The site on this DUF2384 domain-containing protein from Alphaproteobacteria poses a problem of mixed chemistry. Its largely helical surface interleaves nonpolar side chains with acidic and basic ones, so a binder must balance the benefit of burying hydrocarbon against the cost of stripping water from charges.

Target sequence: MPNNSAAIQLTLVQPTPANSAVDRITDEEAAALARTTVNLFRAWGLSDAEACTLLGGMALRTWARWKEGAIGRIDRDLRARMAILMGIHKGLRHLFRDPARGYAWIRKPNAFFAGQSALDVMMRGEMTDLIDVRGFLDAERGAW

Starting design, a 65-residue minibinder: MTALEQAKIIFKLLKITTKKEQVAFAKVAIRLGDVDDKFNEEFKKVEGGNFTESVEKFVKNVRKQ

Backbone model:
């Protein structure tokens, strides 16, 4: 009985935030994450279409308003996606002293992704694609 | 590089400039477990109140860098 409960759940290394952790993000914090995500994607050099895809199919007009600082309500899916993206950013910062090398890495073909870049994986558009990229980065920094 | 120096660099790169936004970002990072041993060592130095107060003290130290 105990073996099928918390212990099993705790042995799963999850590359994603726990549901309770995402649920604790307040509206104010989510808005701050949205503004941060705009800056992150600008630093990554993403097109508007790429940004919208990574955010789960966000409408171009909503993305345009975010870039102007007009942040509306942010649902749970979007909060989770932004949290994973911040984890990817942090992973890149740990692996690459020069931010420009981290930004270049997301576009480089990678054997772990079967020859696709991390950006190619993320452009598939599912939350699990973001989780896969974060999971790779978390595993790479685990030896530090 | 210390956790304070890393946080300052991250705030600059992502243009997180106000104390309010820095506190909000740091809270999320801690809640999500996006922290390492160096961060935990620095954060222990300011723990002593509720979660928000502890994060505010950490951010205050980052801003003094």
């Amino acid at each position: 009985m105990p073996n099928n409960s918390a212990a099993i759940q705790l042995t799963l290394v999850q590359p994603t935030p726990a549901n309770s952790a995402v649920d604790r993000i307040t509206d104010e914090e989510a808005a701050a994450l949205a503004r941060t995500t705009v800056n992150l994607f600008r630093a990554w050099g993403l097109s508007d279409a790429e940004a919208c895809t990574l955010l789960g199919g966000m409408a171009l007009r909503t993305w345009a308003r975010w870039k102007e600082g007009a942040i509306g309500r942010i649902d749970r899916d979007l909060r989770a996606r932004m949290a994973i993206l911040m984890g990817i950013h942090k992973g890149l910062r740990h692996l690459f002293r020069d931010p420009a090398r981290g930004y270049a890495w997301i576009r480089k073909p990678n054997a772990f992704f079967a020859g696709q870049s991390a950006l190619d994986v993320m452009m598939r558009g599912e939350m699990t694609d973001l989780i896969d990229v974060r999971g790779f980065l978390d595993a790479e920094r685990g030896a530090w | 590089m210390t956790a304070l120096e890393q946080a300052k660099i991250i705030f600059k790169l992502l243009k997180i400039t106000t104390k309010k936004e820095q506190v909000a970002f740091a809270k999320v990072a801690i809640r999500l477990g996006d922290v390492d041993d160096k961060f935990n060592e620095e954060f222990k130095k300011v723990e002593g109140g509720n979660f928000t107060e502890s994060v505010e003290k950490f951010v205050k130290n980052v801003r003094k860098q």

Every structure and binding effect described here is computed, and none is measured. Each variant is made from and compared with the incumbent, the best design so far. Target residues are labelled as such, and all others belong to the binder.

The first variant combines R31E and V35D. R31, in helix 2, lies against target R24, hydrogen-bonds to its backbone and forms a salt bridge with target E29, while loop residue V35 grazes target K90. When these changes are introduced, the predicted complex is far weaker, and the starting design stays. No reliable binding geometry emerges. Glutamate near target E29 plausibly turns attraction into repulsion, although V35D may share the responsibility.

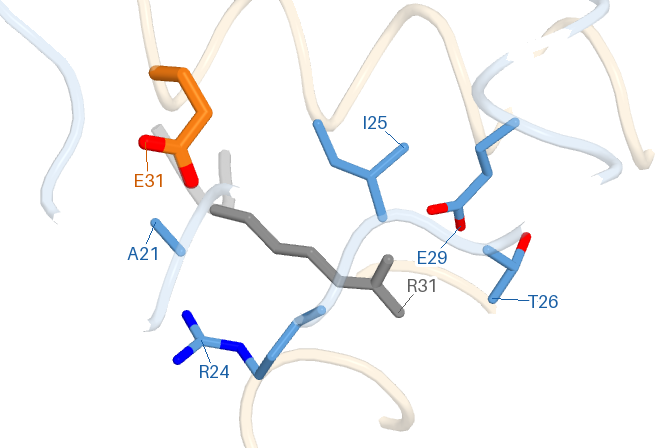
R31E, overlaid on the earlier pose near target R24 and E29, with the old side chain gray, the new one orange and target residues blue. Throughout, dashed lines are the polar contacts of just the one model drawn; the description keeps to bonds found in a majority of the models.

The next variant pairs Q6N with V28F. Q6, in helix 1, only brushes target H94, whereas V28, in helix 2, nestles against target I25, E29 and L33. The pair pushes predicted binding sharply downward and is set aside. The binder can no longer be placed with confidence. A phenyl ring may be too large for the space valine fills, but its effect is not separated from that of Q6N.

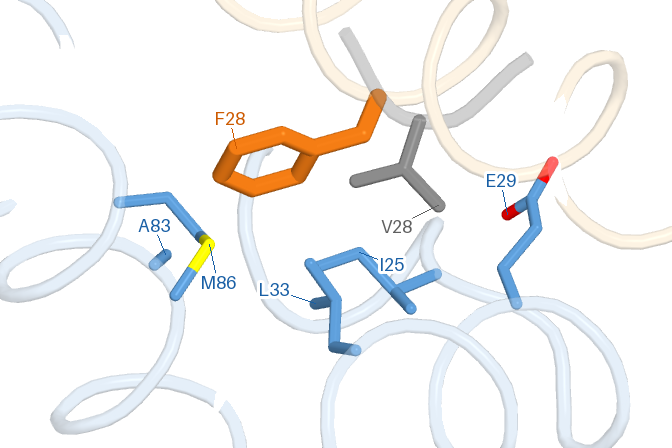
V28F among target I25, E29, L33, A83 and M86.

E21D shortens a helix 2 side chain that forms a salt bridge with target R35. The prediction is far better binding, and this variant becomes the incumbent. D21 keeps the salt bridge and also rests on target A32, although K27 and R31 lose their packing against target E29 and R24, respectively. The shorter acid probably lets this part of the helix sit closer while preserving the charge pair.

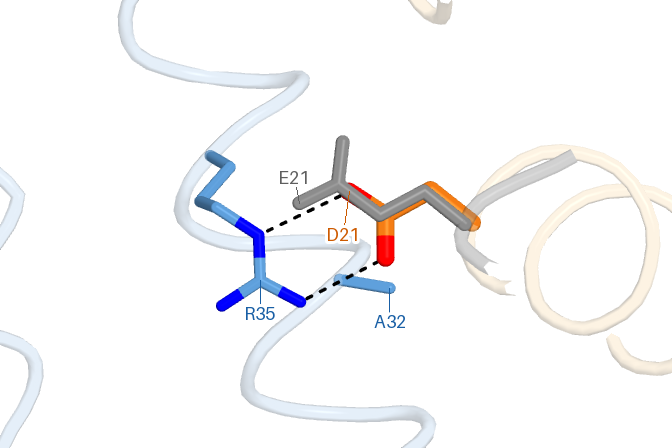
E21D beside target A32 and R35.

K15S places a small hydroxyl side chain in the loop after helix 1, where lysine makes marginal contact with target N39. Once serine is in place, the binder is predicted to hold the target far more loosely, so K15 is retained. S15 makes similarly faint contact with target N39, and the contacts do not explain the loss.

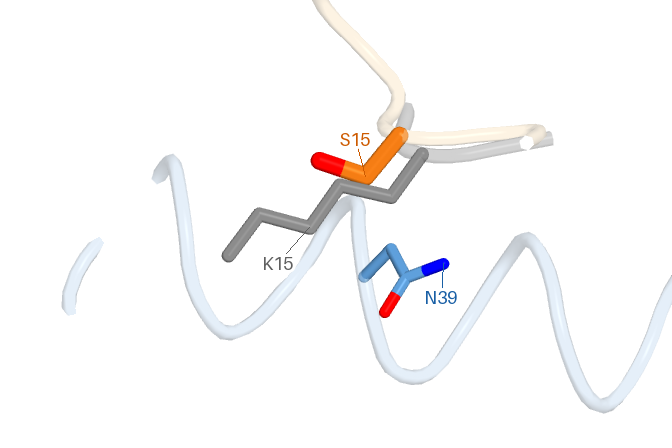
K15S next to target N39.

G33I adds a branched side chain at a loop position that just reaches target L12. Its computed effect is to weaken binding greatly, and glycine stays. I33 meets target M86, G87 and K90, but the binder shifts. K27 regains packing against target E29 as V28 loses it, and both the R31 hydrogen bond to target R24 and the D34 salt bridge to target R134 disappear. The loop may need glycine's small size or backbone freedom to seat its neighbours.

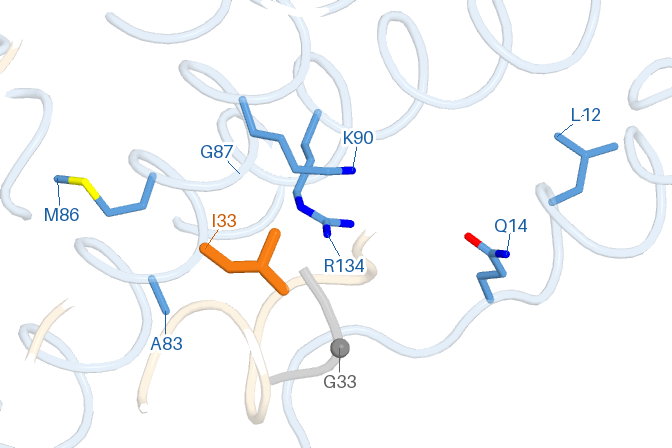
G33I with target L12, M86, G87, K90 and R134.

D34L exchanges the loop aspartate that pairs with target R134 for a nonpolar residue of similar shape. Relative to the incumbent, predicted binding is greatly improved, and the change is carried forward alongside E21D. L34 lies against target M86 and makes a backbone hydrogen bond with target R93. I10, K15 and F25 gain packing against target R93, N39 and L33, respectively, while L32 leaves target A83. Covering nonpolar surface appears to be worth more here than a salt bridge, which must repay the cost of desolvating its charges.

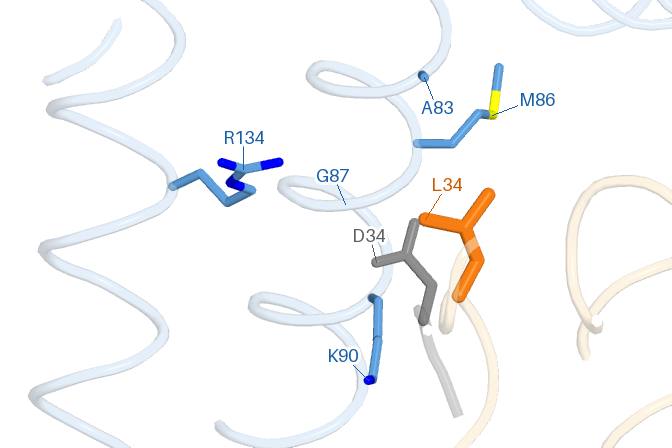
D34L near target A83, M86, K90 and R134.

L14F enlarges a helix 1 residue that sits among target T36, L40 and H89 and has a backbone hydrogen bond with target N39. With phenylalanine introduced, the modelled complex is far weaker, and the incumbent stands. F14 still touches target T36 and H89 but trades target L40 for target M86, and positions 14 and 15 both lose their backbone hydrogen bonds with target N39. Accommodating the ring probably displaces the end of the helix.

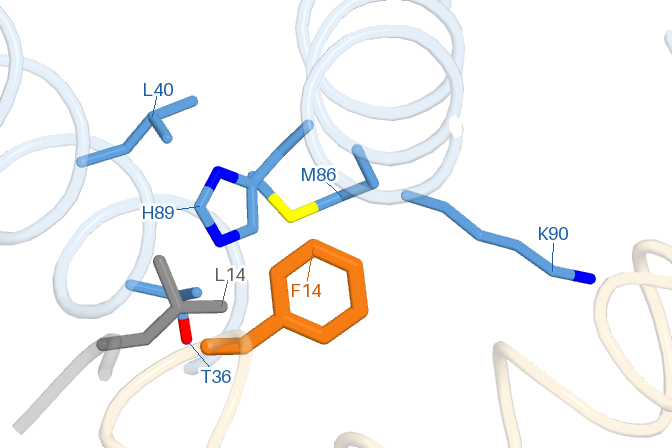
L14F among target T36, L40, M86 and H89.

I9Q and L34F are made together. I9, in helix 1, has no consistent target contact, while L34 engages target M86 and, through a backbone hydrogen bond, target R93. The pair moves predicted binding upward, and both changes enter the incumbent. F34 keeps those contacts and extends to target A83, whereas Q9 only skims target R93. Broader nonpolar coverage by the ring is a reasonable explanation, though this comparison cannot divide the credit.

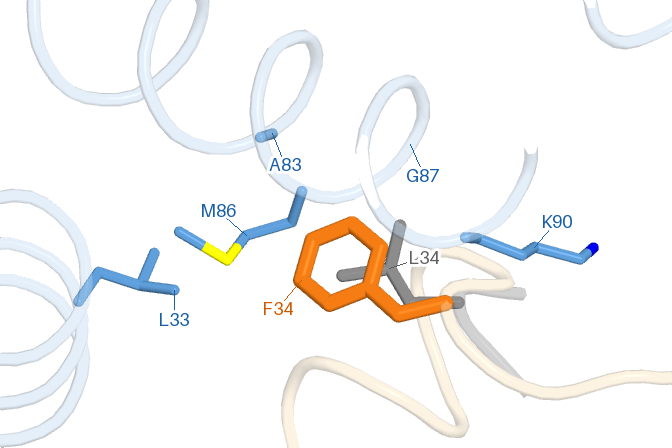
L34F with target L33, A83, M86 and G87.

L14V shortens the leucine that contacts target T36, N39, L40 and H89. The computed verdict is far worse binding, and L14 remains. The variant has no dependable pose from which to read contacts. Valine has less reach and suits helices less well than leucine. Taken with L14F, the result suggests a pocket that selects for shape as well as hydrophobicity.

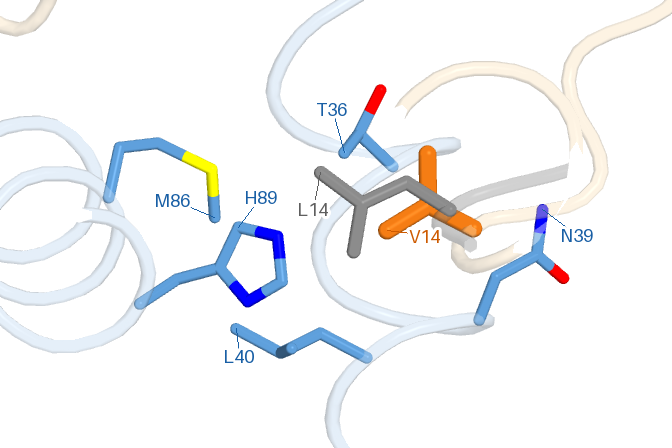
L14V near target T36, N39, L40 and H89.

F34I replaces the aromatic residue that covers target A83 and M86 and has a backbone hydrogen bond with target R93. Once it carries isoleucine, the binder is expected to bind more loosely, so F34 is kept. Of those contacts, I34 retains only target M86, and R31 now lies close to the like charge of target R24. A side chain that branches next to the backbone seems to span this patch less well than the ring does.

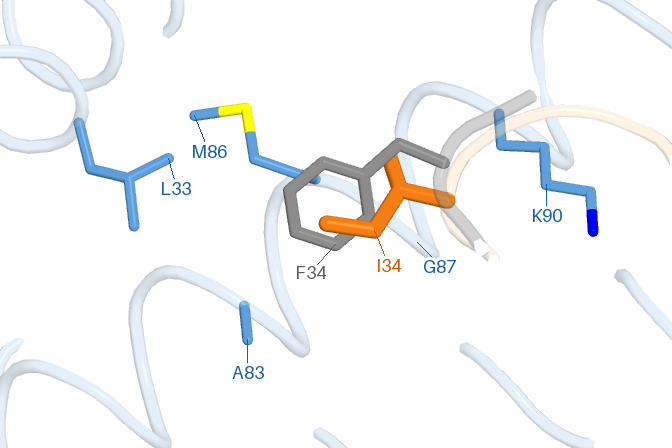
F34I beside target A83, M86, G87 and K90.

V28K and D36K introduce two lysines. V28 rests against target E29 and L33, and loop residue D36 lies at the fringe of target K90 and H94. What the pair does to predicted binding is weaken it severely, and neither change is kept. No well-defined complex is obtained. K28 may force a charge against nonpolar target L33, and K36 may repel target K90; either could account for the outcome.

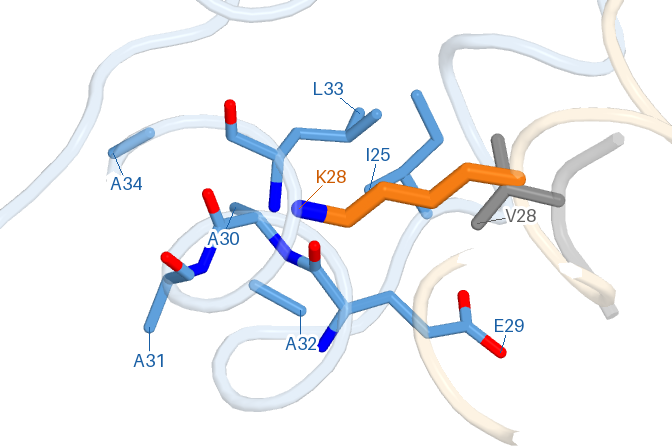
V28K, overlaid on the earlier pose near target I25, E29 and L33.

I10V trims one carbon from a helix 1 residue that leans on target R93. Relative to the incumbent, predicted binding is about unchanged, and I10 stays. V10 preserves the contact, although F34 loses its backbone hydrogen bond with target R93. Either branched side chain apparently suffices against the arginine, and that hydrogen bond alone does not seem decisive.

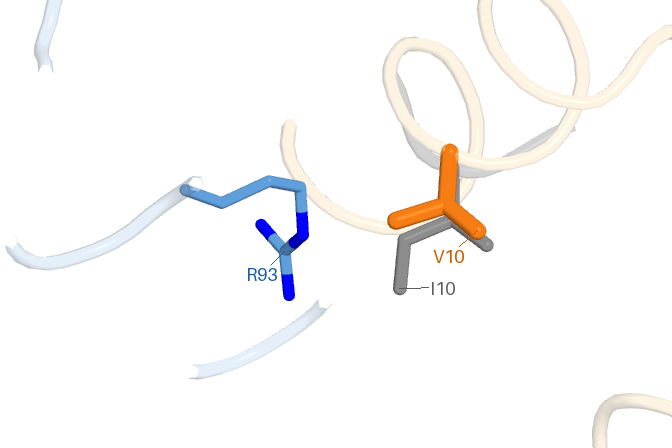
I10V next to target R93.

D36A removes the carboxylate from the loop residue that lightly touches target K90 and H94. When alanine is introduced, the computed complex is far weaker, and the change is dropped. A36 grazes only target K90. Both I10 and F34 lose their contacts with target R93, and R31 approaches the positive charge of target R24, although V28 gains target I25. Despite its slight direct contact, aspartate may complement this basic region or stabilize the loop.

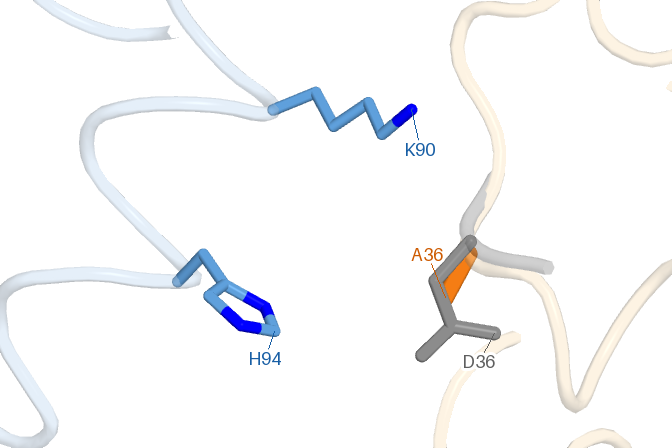
D36A near target K90 and H94.

L13D and V35S make two nonpolar positions polar. L13, in helix 1, fits against target H89, R93 and P99, and V35 has a backbone hydrogen bond with target K90. Together they drive predicted binding steeply downward, leaving the incumbent in place. D13 gains a hydrogen bond to target H89 and a salt bridge with target R93 but leaves target P99, and S35 barely reaches target K90. Packing is redistributed, and backbone hydrogen bonds at positions 15, 33 and 35 are lost. The new polar contacts probably fail to repay these losses, which cannot be assigned to either change alone.

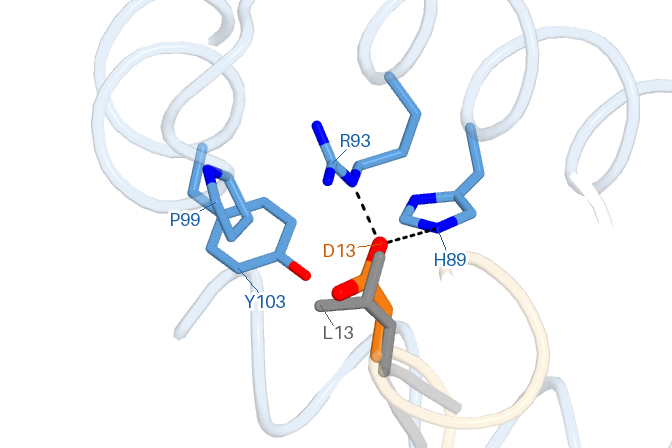
L13D among target H89, R93, P99 and Y103.

L13F puts a ring in place of the same leucine, which adjoins target H89, R93 and P99. The prediction is far worse binding, and leucine is retained. F13 keeps only target P99, while I10 and F34 also lose their contacts with target R93. The bulkier side chain may disturb the way the binder closes around this arginine.

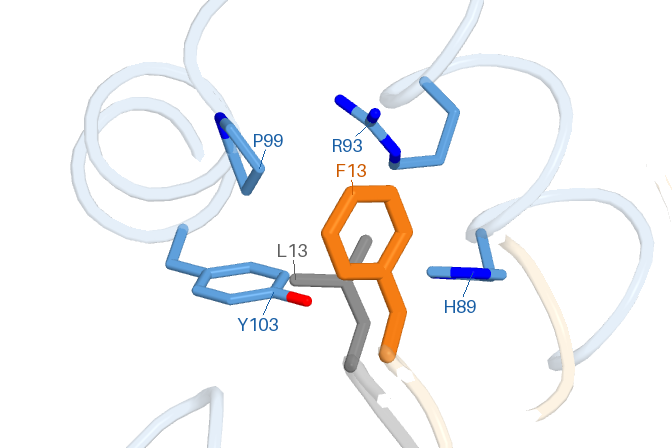
L13F with target H89, R93, P99 and Y103.

K15L removes the charge from a loop residue that now both rests on target N39 and shares a backbone hydrogen bond with it. With leucine in place, the binder is predicted to hold the target far more loosely, and the change is not kept. The binder moves, leaving L15 in faint contact with target R93. Q9 picks up target H94 and K12 picks up target R93, but I10, L13 and L14 lose target R93, P99 and T36, respectively. Since serine also fares poorly, lysine's length or charge may help position this loop.

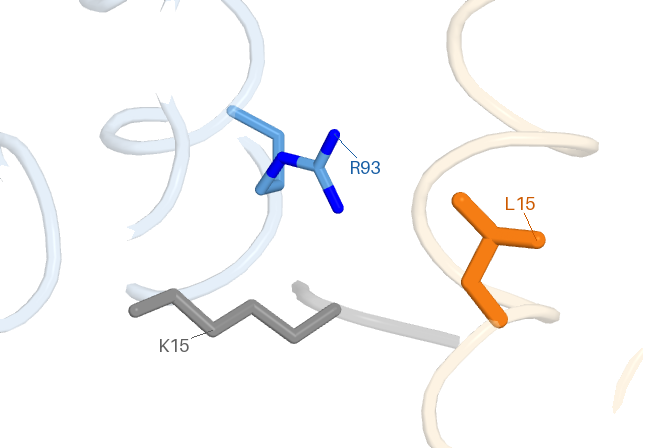
K15L near target R93, with the earlier binder overlaid on the new pose.

The best design overall carries I9Q, E21D and D34F, the last by way of leucine. It is predicted to bind far better than the starting design, with a confidently modelled interface.

Final sequence: MTALEQAKQIFKLLKITTKKDQVAFAKVAIRLGFVDDKFNEEFKKVEGGNFTESVEKFVKNVRKQ

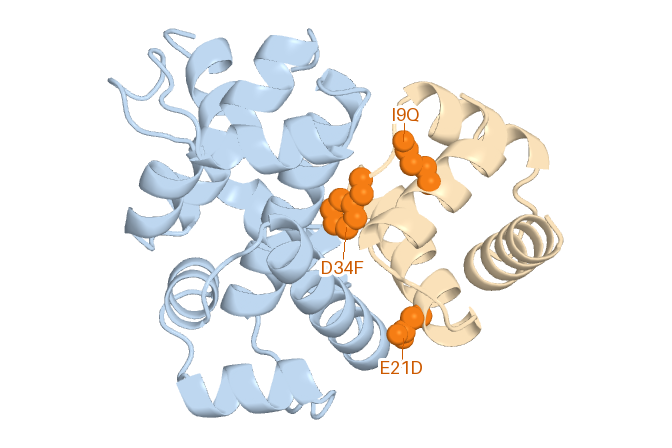
The whole final complex, with the target pale blue, the binder pale orange and the side chains that differ from the start as orange spheres.

Against this target, the predictions favor a closely fitted nonpolar core. Leucine is preferred at position 13, against target H89, R93 and P99, and at position 14, against target T36, L40 and H89. F25 and a compact V28 cover target L33. Position 34 favors a hydrophobic side chain over target M86, with phenylalanine also reaching target A83, while position 10 accepts isoleucine or valine. Around this core, the favored design pairs a short acid at position 21 with target R35, and K27 and R31 with target E29. Its loops keep lysine at 15, glycine at 33 and aspartate at 36, along with backbone hydrogen bonds to target N39 and K90.

The predictions disfavor phenylalanine at 13 or 14, valine at 14, bulk at 33, and removal of the charged side chains at 15 and 36, even where their contacts look slight. On the less direct evidence of paired changes, they also argue against a large or charged residue at 28 and an acid at 13 or 31. Throughout, they favor side chains that fit while leaving the binder seated over those that add local contacts but shift its pose.